Client: The target is a DUF86 domain-containing protein: MAKRILKFFISDILDAANKIENYVESIEDFDDFKNNEEKIDAIVRNFEIIGEAANNIPKEIKLKYPDINWRDMVTMRNILSHEYFQVALQVVWDTIKEDIPNIKLLMEHILKDLEDK

The starting antibody is: VH: EVQLQESGPSLVKPSQTLSLTCSVTGVPIYDDYVNWIRKFPGNKFEYMGYIYLSTNIYYNPSLKSRISFTRDTSKNQFYLKLNSVTTEDTATYYCAIEGPIIWGAGTTVTVSS VL: DVVMTQSPVSLPVSLGDQASISCRSSQSLLFLNGEQGLHWFLQKPGQSPKLLIYKASKKASGVPDRFSGSGSGTDFTFKISRVEAEDLGVYFCFQGLFWPNTFGGGTKLEIK

Backbone model:
Amino acid sequence: MAKRILKFFISDILDAANKIENYVESIEDFDDFKNNEEKIDAIVRNFEIIGEAANNIPKEIKLKYPDINWRDMVTMRNILSHEYFQVALQVVWDTIKEDIPNIKLLMEHILKDLEDK
Amino acid sequence: EVQLQESGPSLVKPSQTLSLTCSVTGVPIYDDYVNWIRKFPGNKFEYMGYIYLSTNIYYNPSLKSRISFTRDTSKNQFYLKLNSVTTEDTATYYCAIEGPIIWGAGTTVTVSS
Amino acid sequence: DVVMTQSPVSLPVSLGDQASISCRSSQSLLFLNGEQGLHWFLQKPGQSPKLLIYKASKKASGVPDRFSGSGSGTDFTFKISRVEAEDLGVYFCFQGLFWPNTFGGGTKLEIK
């Protein structure tokens, strides 16, 4: 796979993760979060970007980074995707707090690896 | 074609642990919410809980001291354990994916001496 | 927990009749973009529940036009314009917005 294409997908994931963190920067807690419809919409769209970009990364590349839970990232495209089952906004909030910071660090690591090679 | 099948004992004695398996074919379980739901006699449903991602497990508070979920994505299975059962846990147990949209056939469990 | 109250508990009908089932929630089910976190299922004897209506008013794939849903906030209605034999069973409303997610007590649609 060409390094430029892989860098594109990794950068999309990192950019989306950064946007999510920026949207919640001024939000103190879940009660504040659940009432901010516009930010929630923007955040969900960026989770979808993370998931789609991760889905486009070839399996052979994912095997080079076995410590990364690529499956969880691909699944993020579905964080509110089941129109029939609207998972509580608590899941969105928990995913932001528990998963996004680690995704950022891992994507930054991959980008550094690609530049050293 | 997506199929879900519950398996486990049909009879469990009070105070024992109920263990059930959901086997899924046709779609990987890590792509979705995986869920347990039960139906008591008399048409009363209870949403027992679900897993989203590897780290987000949500239990119904009414069960959280007694219930645990695990999964084995390599076998495409997920599991329910319900500790210290009583006759009030007699129900038909369903697994589901896509939230409560695609259901297994259900397995009836009776808790009786 | 959000309490879902269905009425009636039993609804005897003749084939061809209109049927109407009410569901009331103890909290508003209004969600982002005006969507409602209220859904309707049918469970026929010996079968698993099947989704009929989602987000209060949208028909699931393959659901006949004679089924409809309406309502918002806390008050919801499910209707069958002309009941057919295949429609008999127990209808459940369900809210998916608040954890734990909860079902109504069911309405049995049966022939009088």

Consultant: All structures here are computed models, so every binding outcome is a prediction rather than a measurement.

Client: Numbering each chain sequentially, would heavy P100E + light N101D change predicted binding?

Consultant: Yes, it weakens. Both original residues, in the third CDR loops, rest against target F85. The mutant has no reliable pose, but acids plausibly suit that aromatic ring poorly. The starting design remains the template.

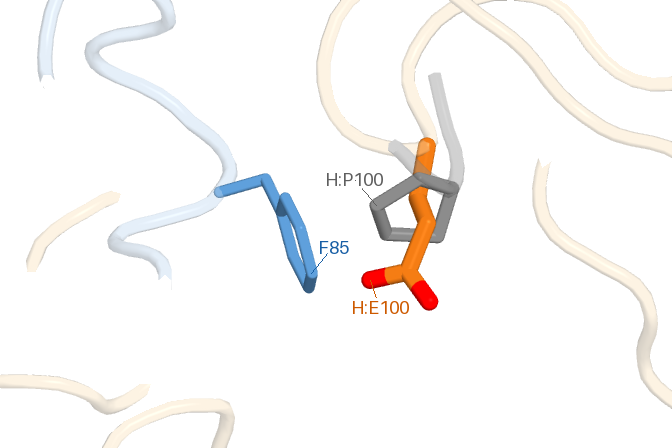
Heavy P100E near target F85, overlaid on the earlier pose, with old side chains gray, new ones orange and target residues blue. The close-ups each come from a single predicted structure, whose polar contacts are dashed; the text follows the consensus of the predictions, so the two can differ.

Client: Would you expect heavy P100F to loosen the hold?

Consultant: Yes, the predicted hold loosens, and the pose is uncertain. With both glutamate and phenylalanine faring poorly, the spot beside target F85 may need proline's compact shape or backbone restraint.

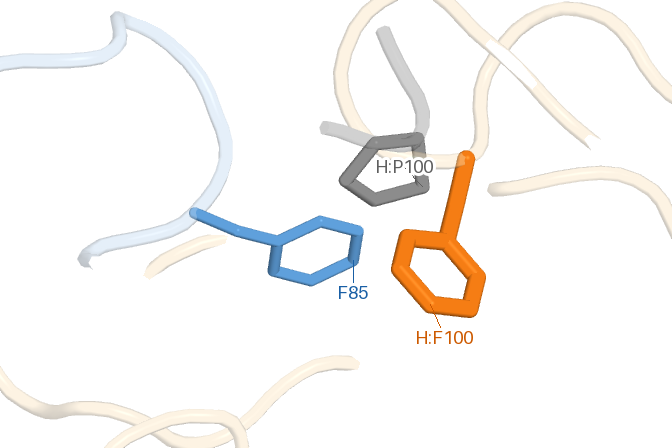
Heavy P100F beside target F85.

Client: Does heavy Y30A + heavy D32N make a weaker binder?

Consultant: Yes, it is predicted to be weaker. In CDR-H1, heavy Y30 lies against target R71 and heavy D32 hydrogen-bonds to target H82. Losing the ring could be costly, but no dependable pose emerges and the mutations' effects cannot be separated.

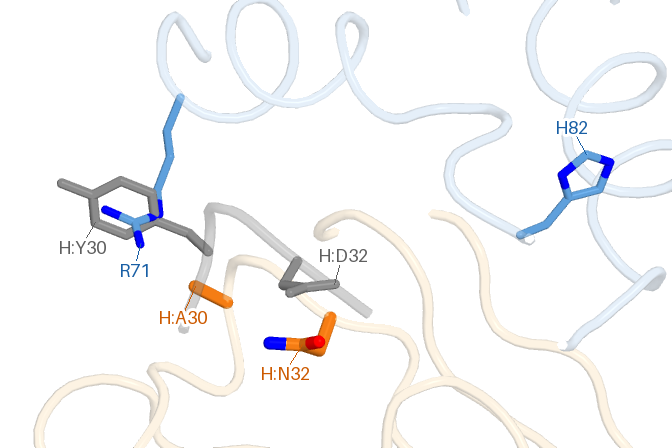
Heavy Y30A + heavy D32N with target R71 and H82.

Client: Would heavy Y33L + light L32G bind any differently?

Consultant: Yes, more strongly in the prediction, and this becomes the template. Heavy Y33 hydrogen-bonds to the backbone of target I79 and packs against target H82 and V87; leucine keeps the V87 contact. Light L32 rests on target E37 and I40, whereas glycine only grazes the target.

Elsewhere, heavy Y52 loses a hydrogen bond, while heavy Y50 and light L97 gain bonds to the backbone of target A88 and L89, respectively. Smaller residues may let the loops settle differently, though neither mutation can be credited alone.

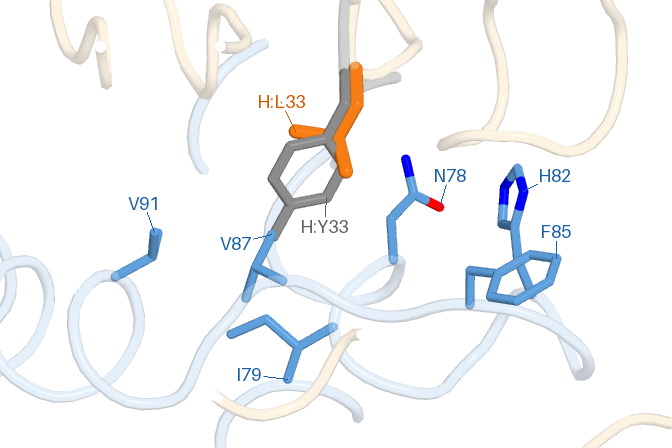
Heavy Y33L among target I79, H82, F85 and V87.

Client: Should heavy S54D + light S61T loosen the grip?

Consultant: Yes, the computed grip is far looser, with no trustworthy pose. Heavy S54, in CDR-H2, hydrogen-bonds to target N69 and D72, so an aspartate there may be repelled by D72. Light S61 only brushes target Y84, but its share is unknown.

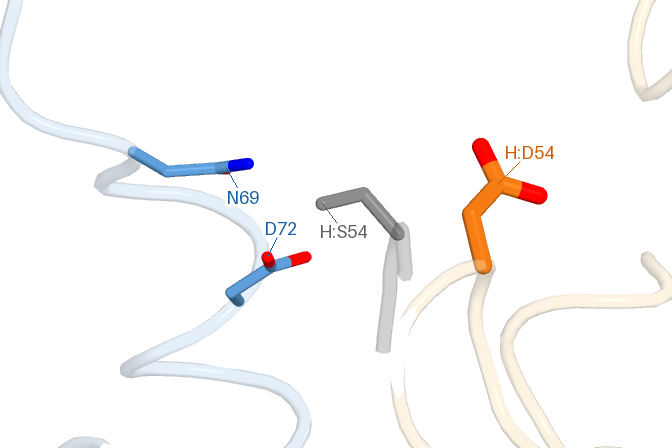
Heavy S54D with target N69 and D72.

Client: Is heavy Y50K + light K55G a weaker binder?

Consultant: Yes, much weaker by prediction. Heavy Y50 covers target V91 and bonds to the backbone of target A88, while light K55 just reaches target E83. The new pose is unresolved, but putting a charge on a hydrophobic patch is a likely penalty.

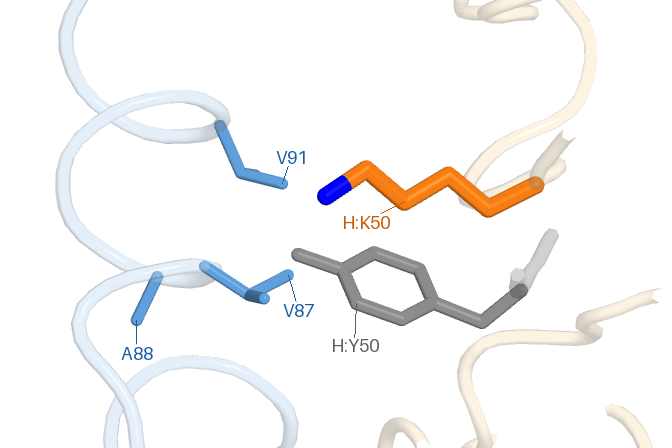
Heavy Y50K near target V87, A88 and V91.

Client: Would light G34D + light F98Y alter binding?

Consultant: No, predicted binding is essentially the same, so the template stays. Light position 34 has no stable target contact either way. In CDR-L3, light F98 packs against target K34 and L89, and tyrosine against target K34 and F30, apparently an even trade.

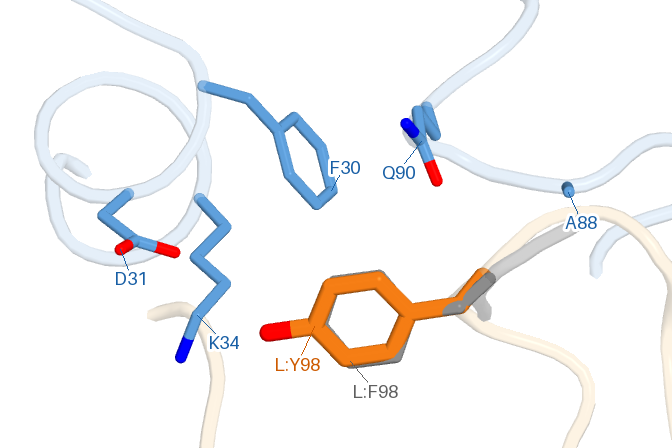
Light F98Y near target F30, K34 and A88, with the old binder overlaid on the new pose.

Client: Would you expect heavy D31A to loosen the hold?

Consultant: Yes, it loosens in the model. Heavy D31 forms a salt bridge with target R71, which alanine cannot make. The mutant's pose is uncertain, but this single change suggests the charge pair matters.

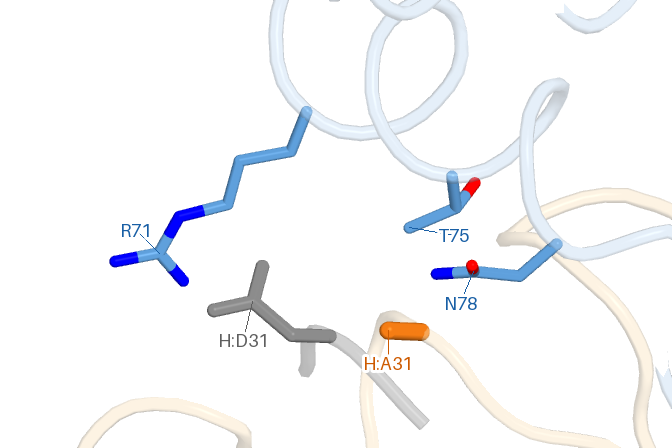
Heavy D31A with target R71, T75 and N78.

Client: Does heavy E98R weaken binding?

Consultant: No, predicted binding is about unchanged, and the template stays. Heavy E98, in CDR-H3, only skims target H82 and F85 here, and arginine skims target Q86. There seems to be little to lose in this pose.

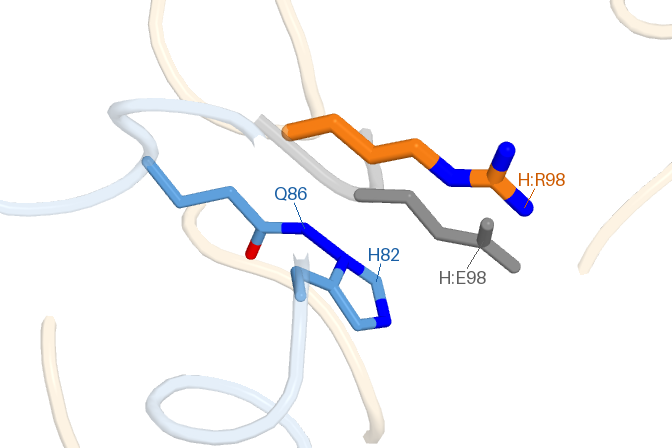
Heavy E98R with target H82 and Q86.

Client: Would heavy D32N alone make a difference?

Consultant: Yes, it is predicted to bind more strongly and becomes the template. The aspartate by now has no lasting target contact, and asparagine lightly touches target T75 and I79. Those contacts explain little, though shedding an unpaired charge may help. Its earlier failure came alongside heavy Y30A, on a template where the aspartate bonded to target H82.

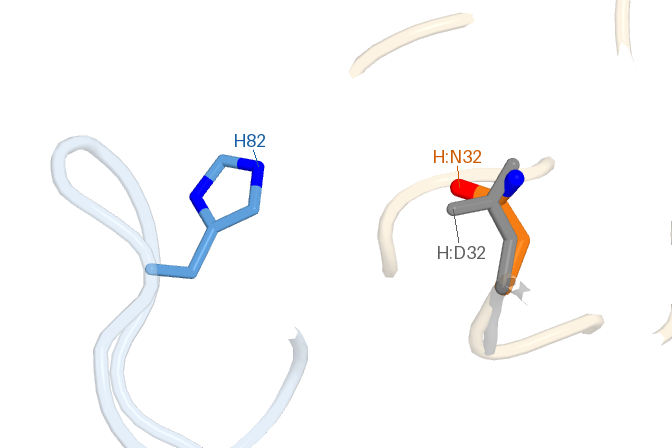
Heavy D32N near target H82.

Client: Should heavy Y30F + light Q27P loosen the grip?

Consultant: Yes, the modelled grip loosens. Phenylalanine still packs against target R71 but loses tyrosine's hydrogen bond to it. Light Q27's faint contact with target K34 disappears, as does the bond from light N33 to target D41. Either the missing hydroxyl or a reshaped CDR-L1 could be responsible.

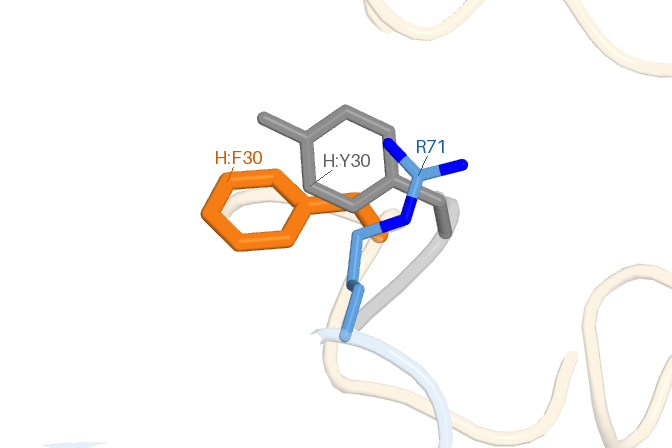
Heavy Y30F against target R71.

Client: Does light W99G make a weaker binder?

Consultant: Yes, a far weaker one is predicted. The backbone of light W99 hydrogen-bonds to target Q90, which glycine hardly reaches. The pose shifts, and heavy L33 and Y52 lose their packing on target I79. Tryptophan's bulk may support the loop and orient the binder.

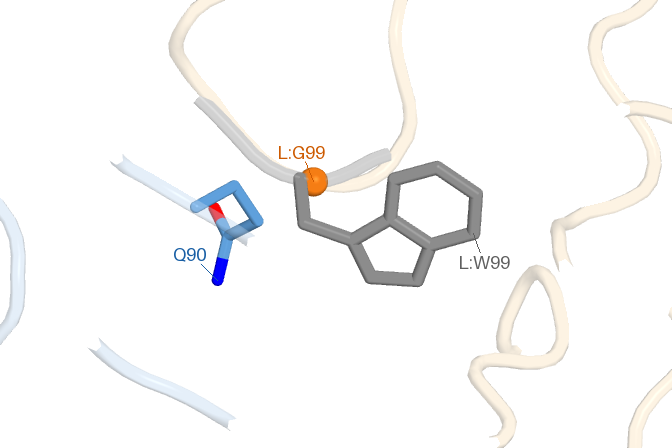
Light W99G near target Q90, with the old binder overlaid on the new pose.

Client: Would heavy Y52F + heavy N56R bind any differently?

Consultant: Yes, more strongly in the model, making this the template. In CDR-H2, phenylalanine keeps tyrosine's packing on target I79, L80 and V91 but gives up its hydrogen bond to target T95. Heavy N56 scarcely reaches target E98 and D99; arginine forms salt bridges with both, bonds to target T95 and lies against target D94. Matching that acidic patch plausibly outweighs bonds lost at heavy S54 and light W99, though neither mutation is tried alone.

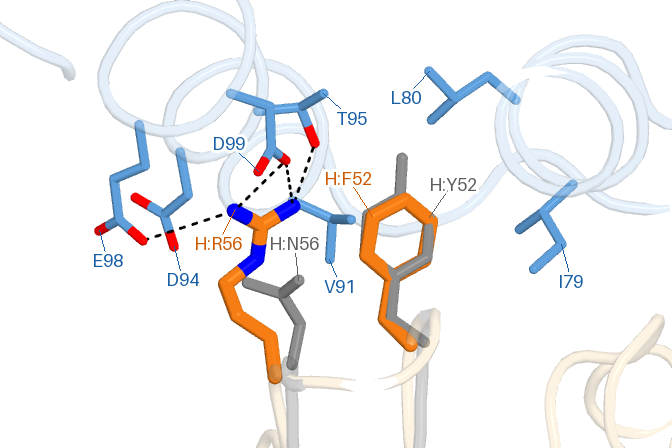
Heavy Y52F + heavy N56R with target I79, L80, V91, D94, T95, E98 and D99.

Client: Would you expect heavy E98K to loosen the hold?

Consultant: Yes, the predicted hold loosens. In this template heavy E98 hydrogen-bonds to target H82, whereas lysine only grazes target Q86. Heavy R56 also loses contact with target D94 and T95. Arginine may have been tolerated earlier because that template lacked the H82 bond.

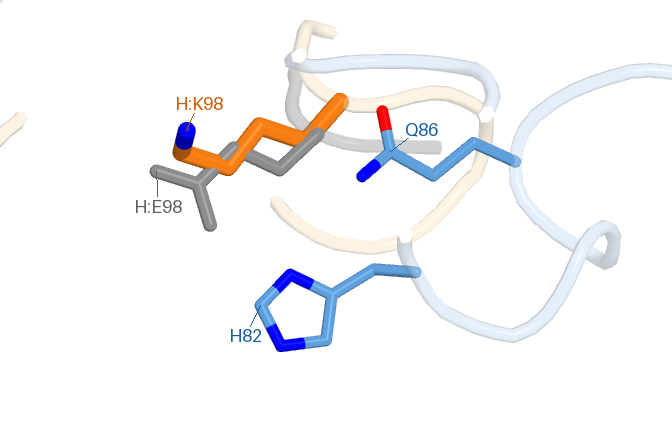
Heavy E98K with target H82 and Q86.

Client: Which design is best overall?

Consultant: The one carrying heavy D32N + Y33L + Y52F + N56R and light L32G. It is predicted to bind far better than the start, with moderate confidence in its interface: VH: EVQLQESGPSLVKPSQTLSLTCSVTGVPIYDNLVNWIRKFPGNKFEYMGYIFLSTRIYYNPSLKSRISFTRDTSKNQFYLKLNSVTTEDTATYYCAIEGPIIWGAGTTVTVSS VL: DVVMTQSPVSLPVSLGDQASISCRSSQSLLFGNGEQGLHWFLQKPGQSPKLLIYKASKKASGVPDRFSGSGSGTDFTFKISRVEAEDLGVYFCFQGLFWPNTFGGGTKLEIK

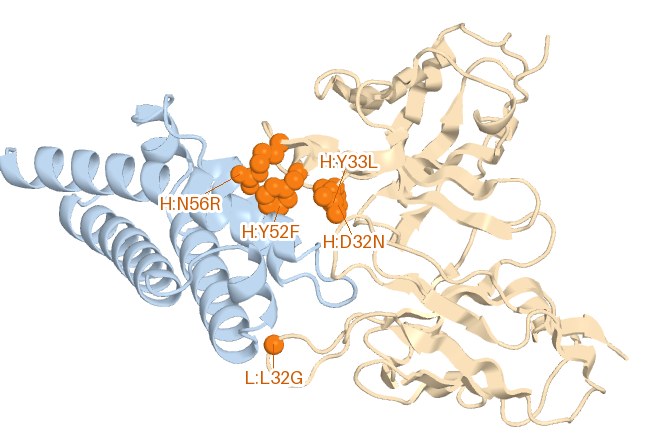
The final complex, with the target pale blue, the binder pale orange and side chains that differ from the start as orange spheres.

Client: What does this target want from a binder?

Consultant: The predictions favor hydrophobic cover for target I79, L80, F85 and V91, from heavy L33, Y50, F52 and a compact P100. Around that, they favor matched polar partners: acidic heavy D31 and aromatic heavy Y30 at target R71, small neutral heavy S54 at target D72, heavy E98 at target H82, and basic heavy R56 at target E98 and D99. Heavy position 32 does better neutral in the later pose, and light position 99 with its tryptophan.

They disfavor removing that tryptophan or the R71 salt bridge, and replacing heavy P100 with a bulky ring. On the less certain evidence of paired mutations, they also disfavor charges against target F85 or V91, and an acid facing target D72.